Q: The target is a peptidyl-prolyl cis-trans isomerase from Oomycota: MADAAHVKKSERKVPEGWNRVESKSRPGEVYYVNKSTGEKTWKHSEMMSKANGKRKHEGDHKSKHHKEKKAKGSENDTVHVLHLLVKHAESRRPSSWRQETITRSKEVALQRLLGLRDQIVLAGMNKENEHAIRDKFEELAKVESDCSSAKRGGDLGPFGKGKMQQSFEKAAFALAVNELSEPVETESGVHIIFRLK

The starting nanobody, numbered sequentially along its chain: EVQLQASGGGLVQAGGSLRLSCAASRSIISDNDMGWYRQAPGKQRELVASININGRKYYPDSVKGRFAISRDNAENTVYLQMNSLKPEDTAVYYCNTDHPVRRQFWGQGTQVTVSS

A: All structures and binding outcomes here are computer predictions, not measurements.

Q: The nanobody's Val101, in CDR3, rests against the target's Leu156, Met164 and Phe168 and shares a backbone hydrogen bond with Gln165. What does V101Y do?

A: It underperforms in silico, so the start remains the working design. Tyrosine keeps those contacts and reaches the target's His83 and Cys147, but the pose shifts and the nanobody's Glu1 loses its salt bridge to target Lys163. The ring may be too bulky.

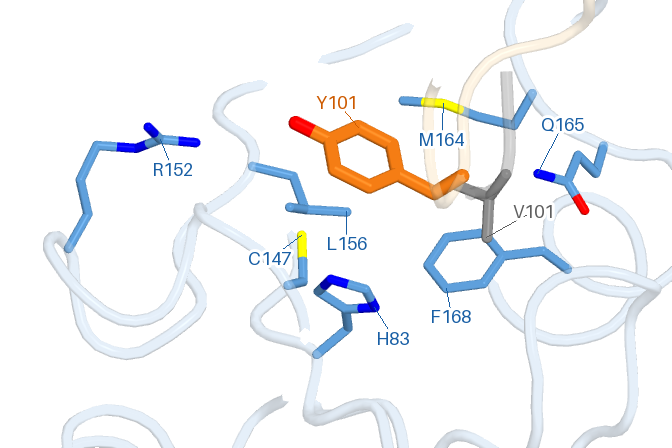
V101Y near target Leu156, Met164 and Phe168, with the old binder overlaid on the new pose (old side chain gray, new orange, target blue). Here and below, any dashes link polar atoms that lie close in one sampled model; the description keeps to bonds found in a majority of the models.

Q: Ser50, in CDR2, hydrogen-bonds to the target's Arg93. What about S50V?

A: This variant outperforms the start in silico and becomes the working design. Valine lies against Arg93, perhaps suiting the nonpolar stretch of its side chain. The pose shifts, and the nanobody's Asn52 now hydrogen-bonds to Arg93 while its Asn54 meets target Trp97.

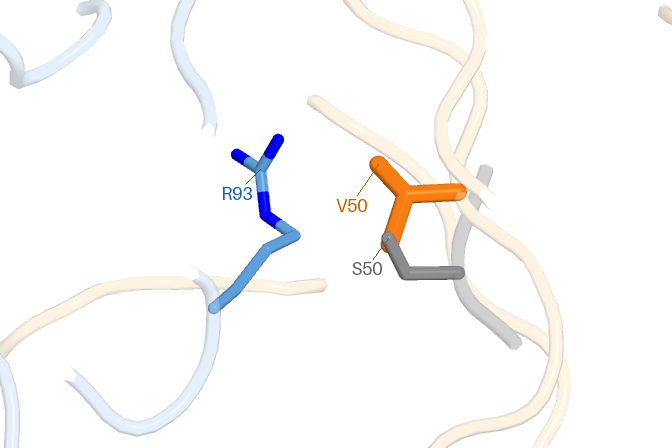
S50V beside target Arg93.

Q: Asp33, in CDR1, forms a salt bridge with that same arginine. How does D33E fare?

A: It underperforms by a wide margin in silico. The bridge survives, but those new Asn52 and Asn54 contacts disappear. Since the charge is unchanged, the extra length probably disturbs the fit.

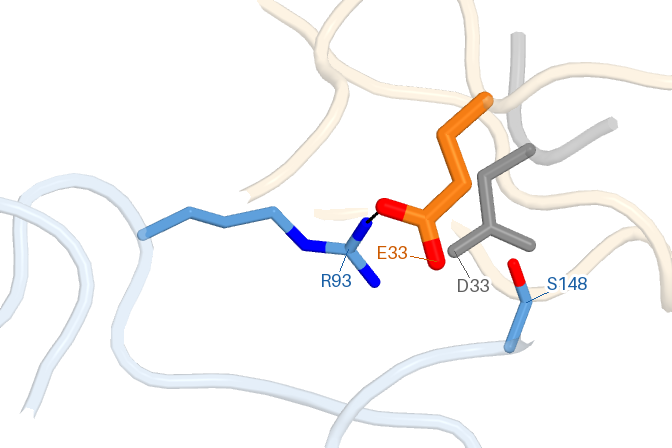
D33E with target Arg93 and Ser148.

Q: And N52R, in CDR2, where asparagine bonds to the target's Arg93 and touches Ser96?

A: In silico it badly underperforms the working design. Arginine only grazes target Ser95, the pose moves, and the nanobody's Asn54 leaves target Trp97. A long, positive side chain is likely hard to fit near Arg93.

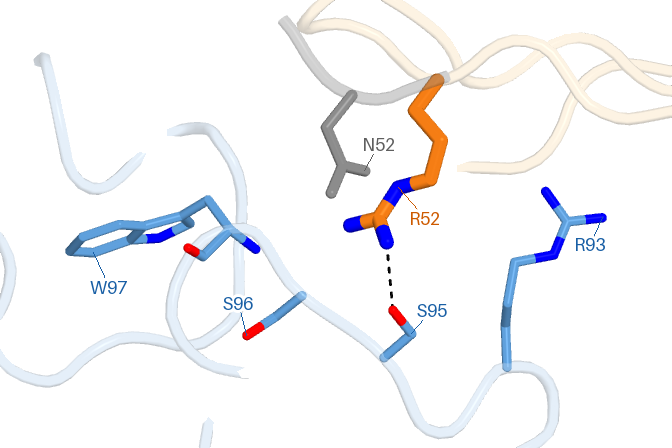
N52R with target Arg93, Ser95, Ser96 and Trp97.

Q: Arg56, also in CDR2, only brushes the target loop from Ser96 to Glu100. What follows from R56L?

A: The two perform about equally in silico, so arginine stays. Leucine just skims target Ser96, and some neighboring contacts lapse. This loosely engaged position seems to contribute little.

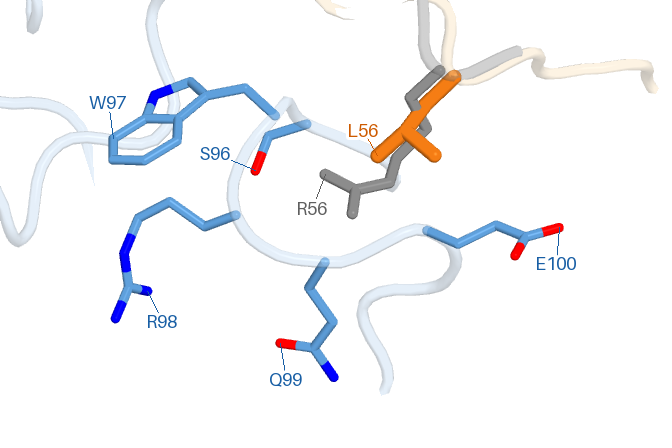
R56L along the target loop from Ser96 to Glu100.

Q: With S50V in place, Val101 touches the target's Met164 and Phe168 and keeps its backbone bond to Gln165. How does V101Y do here?

A: Again it underperforms in silico. Tyrosine adds the target's His83, Cys147 and Leu156, while the nanobody's Arg102 loses its hydrogen bond to the Leu156 backbone. Touching more residues apparently does not mean fitting better.

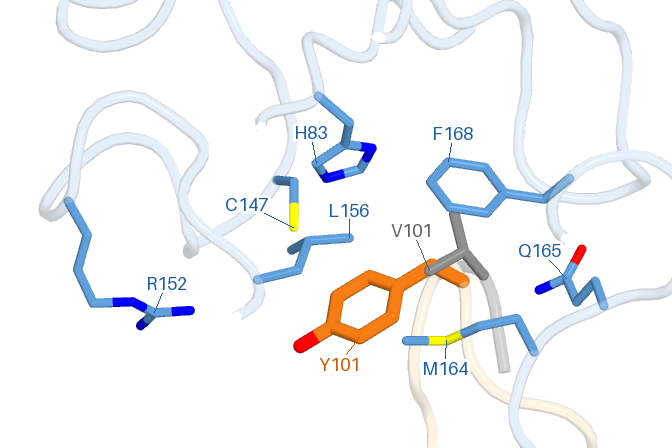
V101Y near target His83, Leu156, Met164 and Phe168, with the old binder overlaid on the new pose.

Q: Asp31, in CDR1, has only glancing contact with the target's Lys151. What does D31I bring?

A: A large setback: the variant underperforms in silico. Isoleucine finds no lasting partner, and CDR2 loses contacts with the target's Arg93, Trp97 and Ser148. Aspartate may matter by offering negative charge near the lysine.

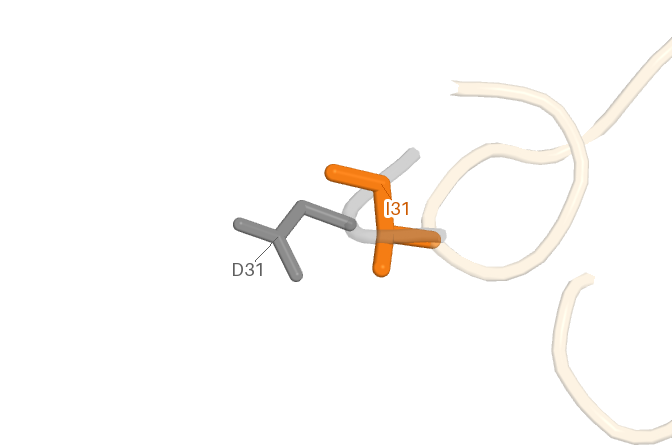
D31I, with no target residue close enough to draw.

Q: Tyr58, in CDR2, lies against the target's Arg93 and Ser95. What happens with Y58D?

A: The replacement underperforms in silico. Aspartate makes no stable target contact, despite the nearby arginine. It probably lacks the reach and broad surface of a ring.

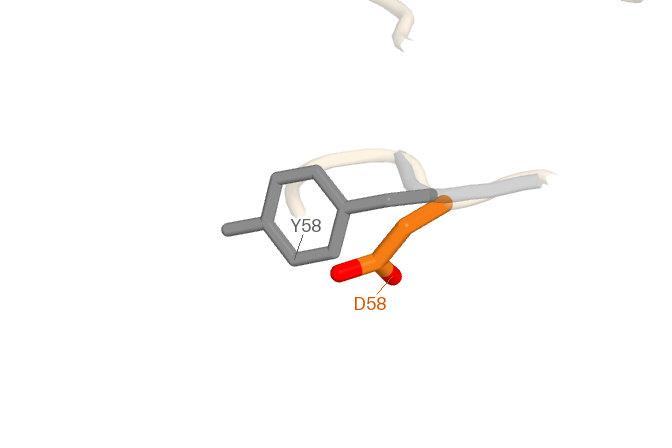
Y58D, with the old binder overlaid on the new pose and no target residue close enough to draw.

Q: Arg103, in CDR3, touches the target's Lys163 and Met164 and hydrogen-bonds to the backbone of each. And R103I?

A: It outperforms the working design in silico and is carried forward. Isoleucine gives up the bond to Met164 but still touches both residues and keeps the backbone pairing with Lys163. Removing a positive charge beside lysine may help, as may branching that favors an extended backbone.

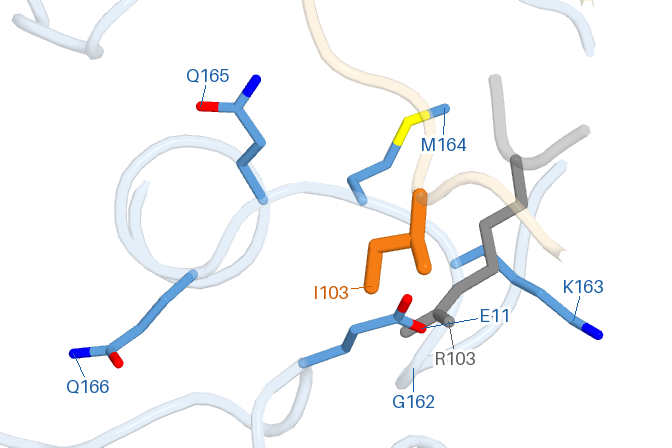
R103I beside target Lys163 and Met164.

Q: Asn52 now hydrogen-bonds to the target's Arg93 and Ser96 backbone, and touches Ser96 and Trp97. What about N52S?

A: Serine outperforms asparagine in silico and joins the working design. It retains only the Trp97 contact, so the contacts do not explain the gain. Taken with N52R, the result suggests a preference for something small.

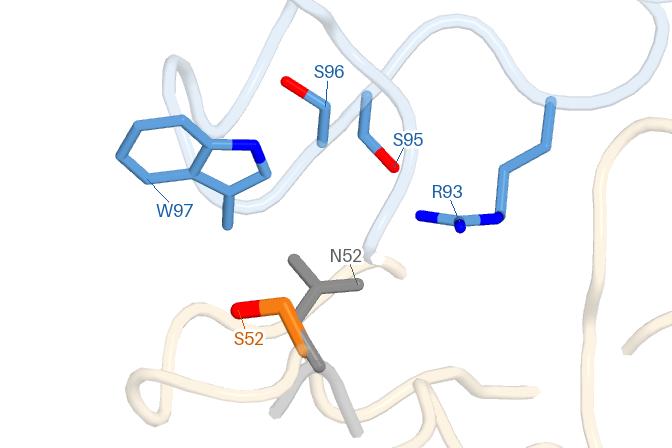
N52S with target Arg93, Ser96 and Trp97.

Q: Tyr58 at this stage covers the target's Arg93, Pro94 and Ser95. How does Y58F compare?

A: It is roughly level in silico, and tyrosine stays. Phenylalanine touches the same residues. Alongside Y58D, this suggests that the ring matters and the hydroxyl is dispensable.

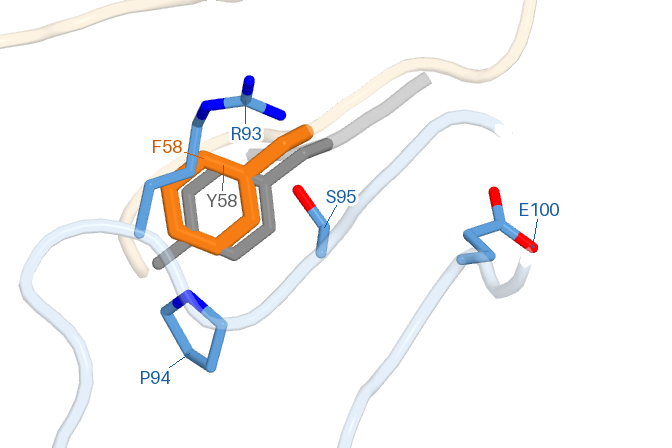
Y58F with target Arg93, Pro94 and Ser95.

Q: What does D33W do, replacing the aspartate that pairs with the target's Arg93?

A: It underperforms heavily in silico. Tryptophan touches the target's Arg93 and Ser95 but cannot form the salt bridge, and the nanobody's Leu47 and Val50 lose their hold on the arginine. Bulk and lost charge probably both count.

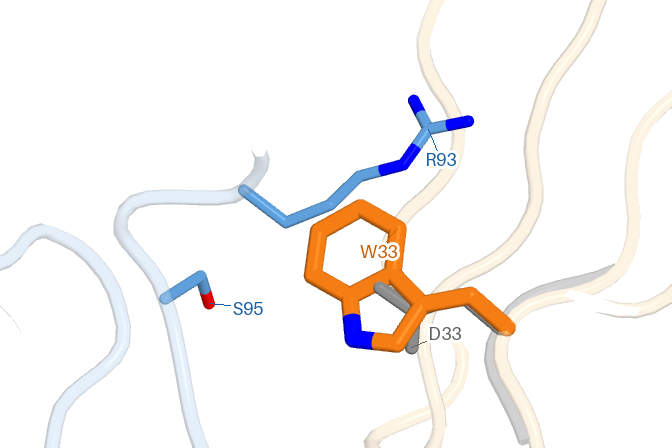
D33W with target Arg93 and Ser95, the old binder overlaid on the new pose.

Q: Arg102, in CDR3, bonds to the target's Leu156 backbone and rests on Met164. What comes of R102S?

A: Performance in silico is essentially unchanged, so arginine is kept. Serine merely brushes the target's Lys163 and Met164. New contacts elsewhere, including the nanobody's Ile53 with target Lys151, may compensate.

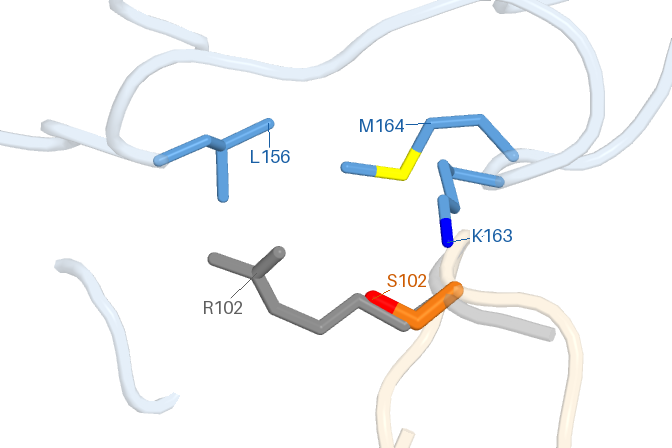
R102S with target Leu156, Lys163 and Met164.

Q: Pro100, in CDR3, sits against the target's Leu85 and Cys147, with a backbone bond to Ser188. And P100A?

A: The result in silico is a near tie, and proline remains. Alanine loses Leu85, keeps the rest and adds a backbone bond to target Gln165. The proline ring appears optional.

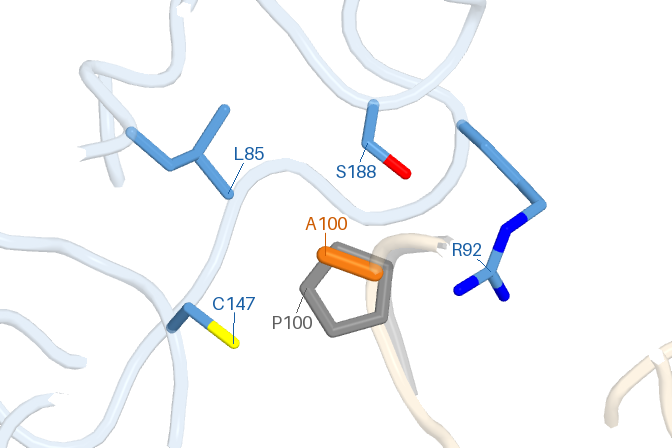
P100A with target Leu85, Cys147 and Ser188.

Q: Ile53, in CDR2, contacts the target's Trp97 and Ser148. What is the effect of I53L?

A: This variant underperforms in silico. Leucine keeps Ser148 but trades Trp97 for Lys151. The side chains are the same size, so shape is the likely cause.

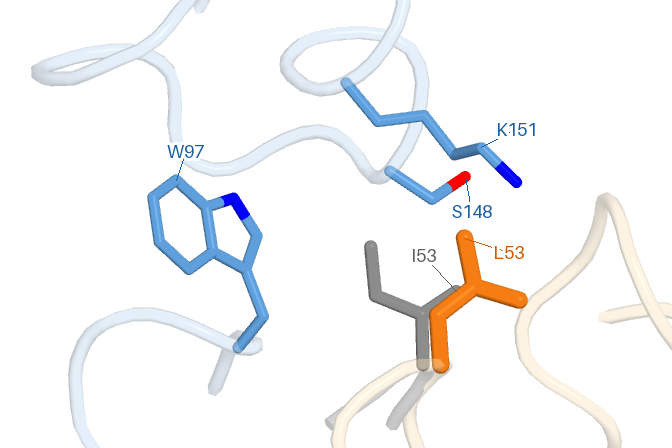
I53L with target Trp97, Ser148 and Lys151.

Q: How does D33H fare in place of the Asp33 salt bridge to the target's Arg93?

A: In silico, histidine underperforms aspartate by far. It scarcely reaches the target's Arg93 and Ser148, and the nanobody's Asp31 loses a salt bridge it has by now formed with target Lys151. Together, the replacements at position 33 suggest a need for both short length and negative charge.

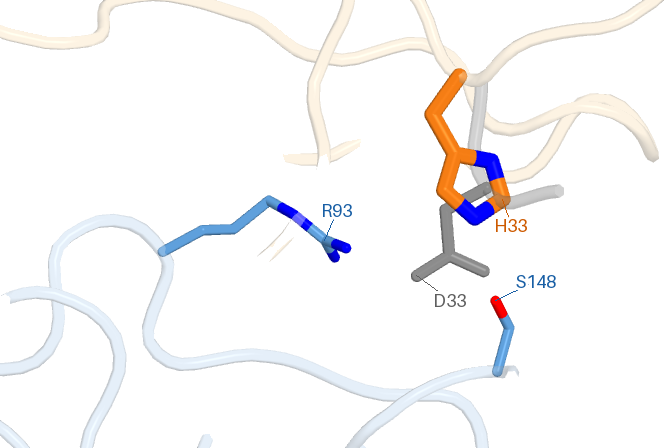
D33H with target Arg93 and Ser148.

Q: Which design is best overall?

A: The one carrying S50V, R103I and N52S, which far outperforms the start in silico and has a confidently predicted interface.

Its sequence: EVQLQASGGGLVQAGGSLRLSCAASRSIISDNDMGWYRQAPGKQRELVAVISINGRKYYPDSVKGRFAISRDNAENTVYLQMNSLKPEDTAVYYCNTDHPVRIQFWGQGTQVTVSS

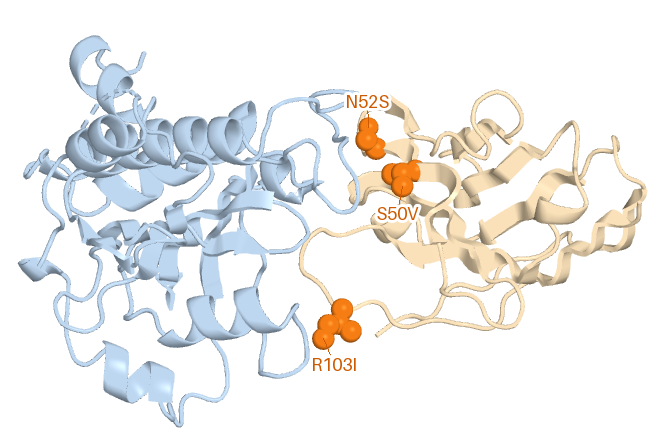
The final complex, target pale blue and nanobody pale orange, with side chains that differ from the start as orange spheres.

Q: What does this target want from a binder?

A: The predictions favor short acidic side chains facing its positive residues: the nanobody's Asp33 at Arg93 and Asp31 at Lys151. Asp98 also pairs with the target's Arg92 and Arg93, though its importance is untested. Around Arg93, they favor nonpolar cover from valine at nanobody position 50 and an aromatic ring at 58. Against the target's Trp97, they favor a small serine at 52 and isoleucine at 53.

In CDR3, they favor valine at 101 and isoleucine at 103, which lie against the target's Met164 and pair through their backbones with its Gln165 and Lys163. Nanobody positions 56, 100 and 102 tolerate the replacements tried.

The predictions argue against a larger side chain at 33, losing the acid at 31, arginine at 52, leucine at 53, losing the ring at 58 and tyrosine at 101. Throughout, modelled binding seems to follow shape and charge more than added contacts.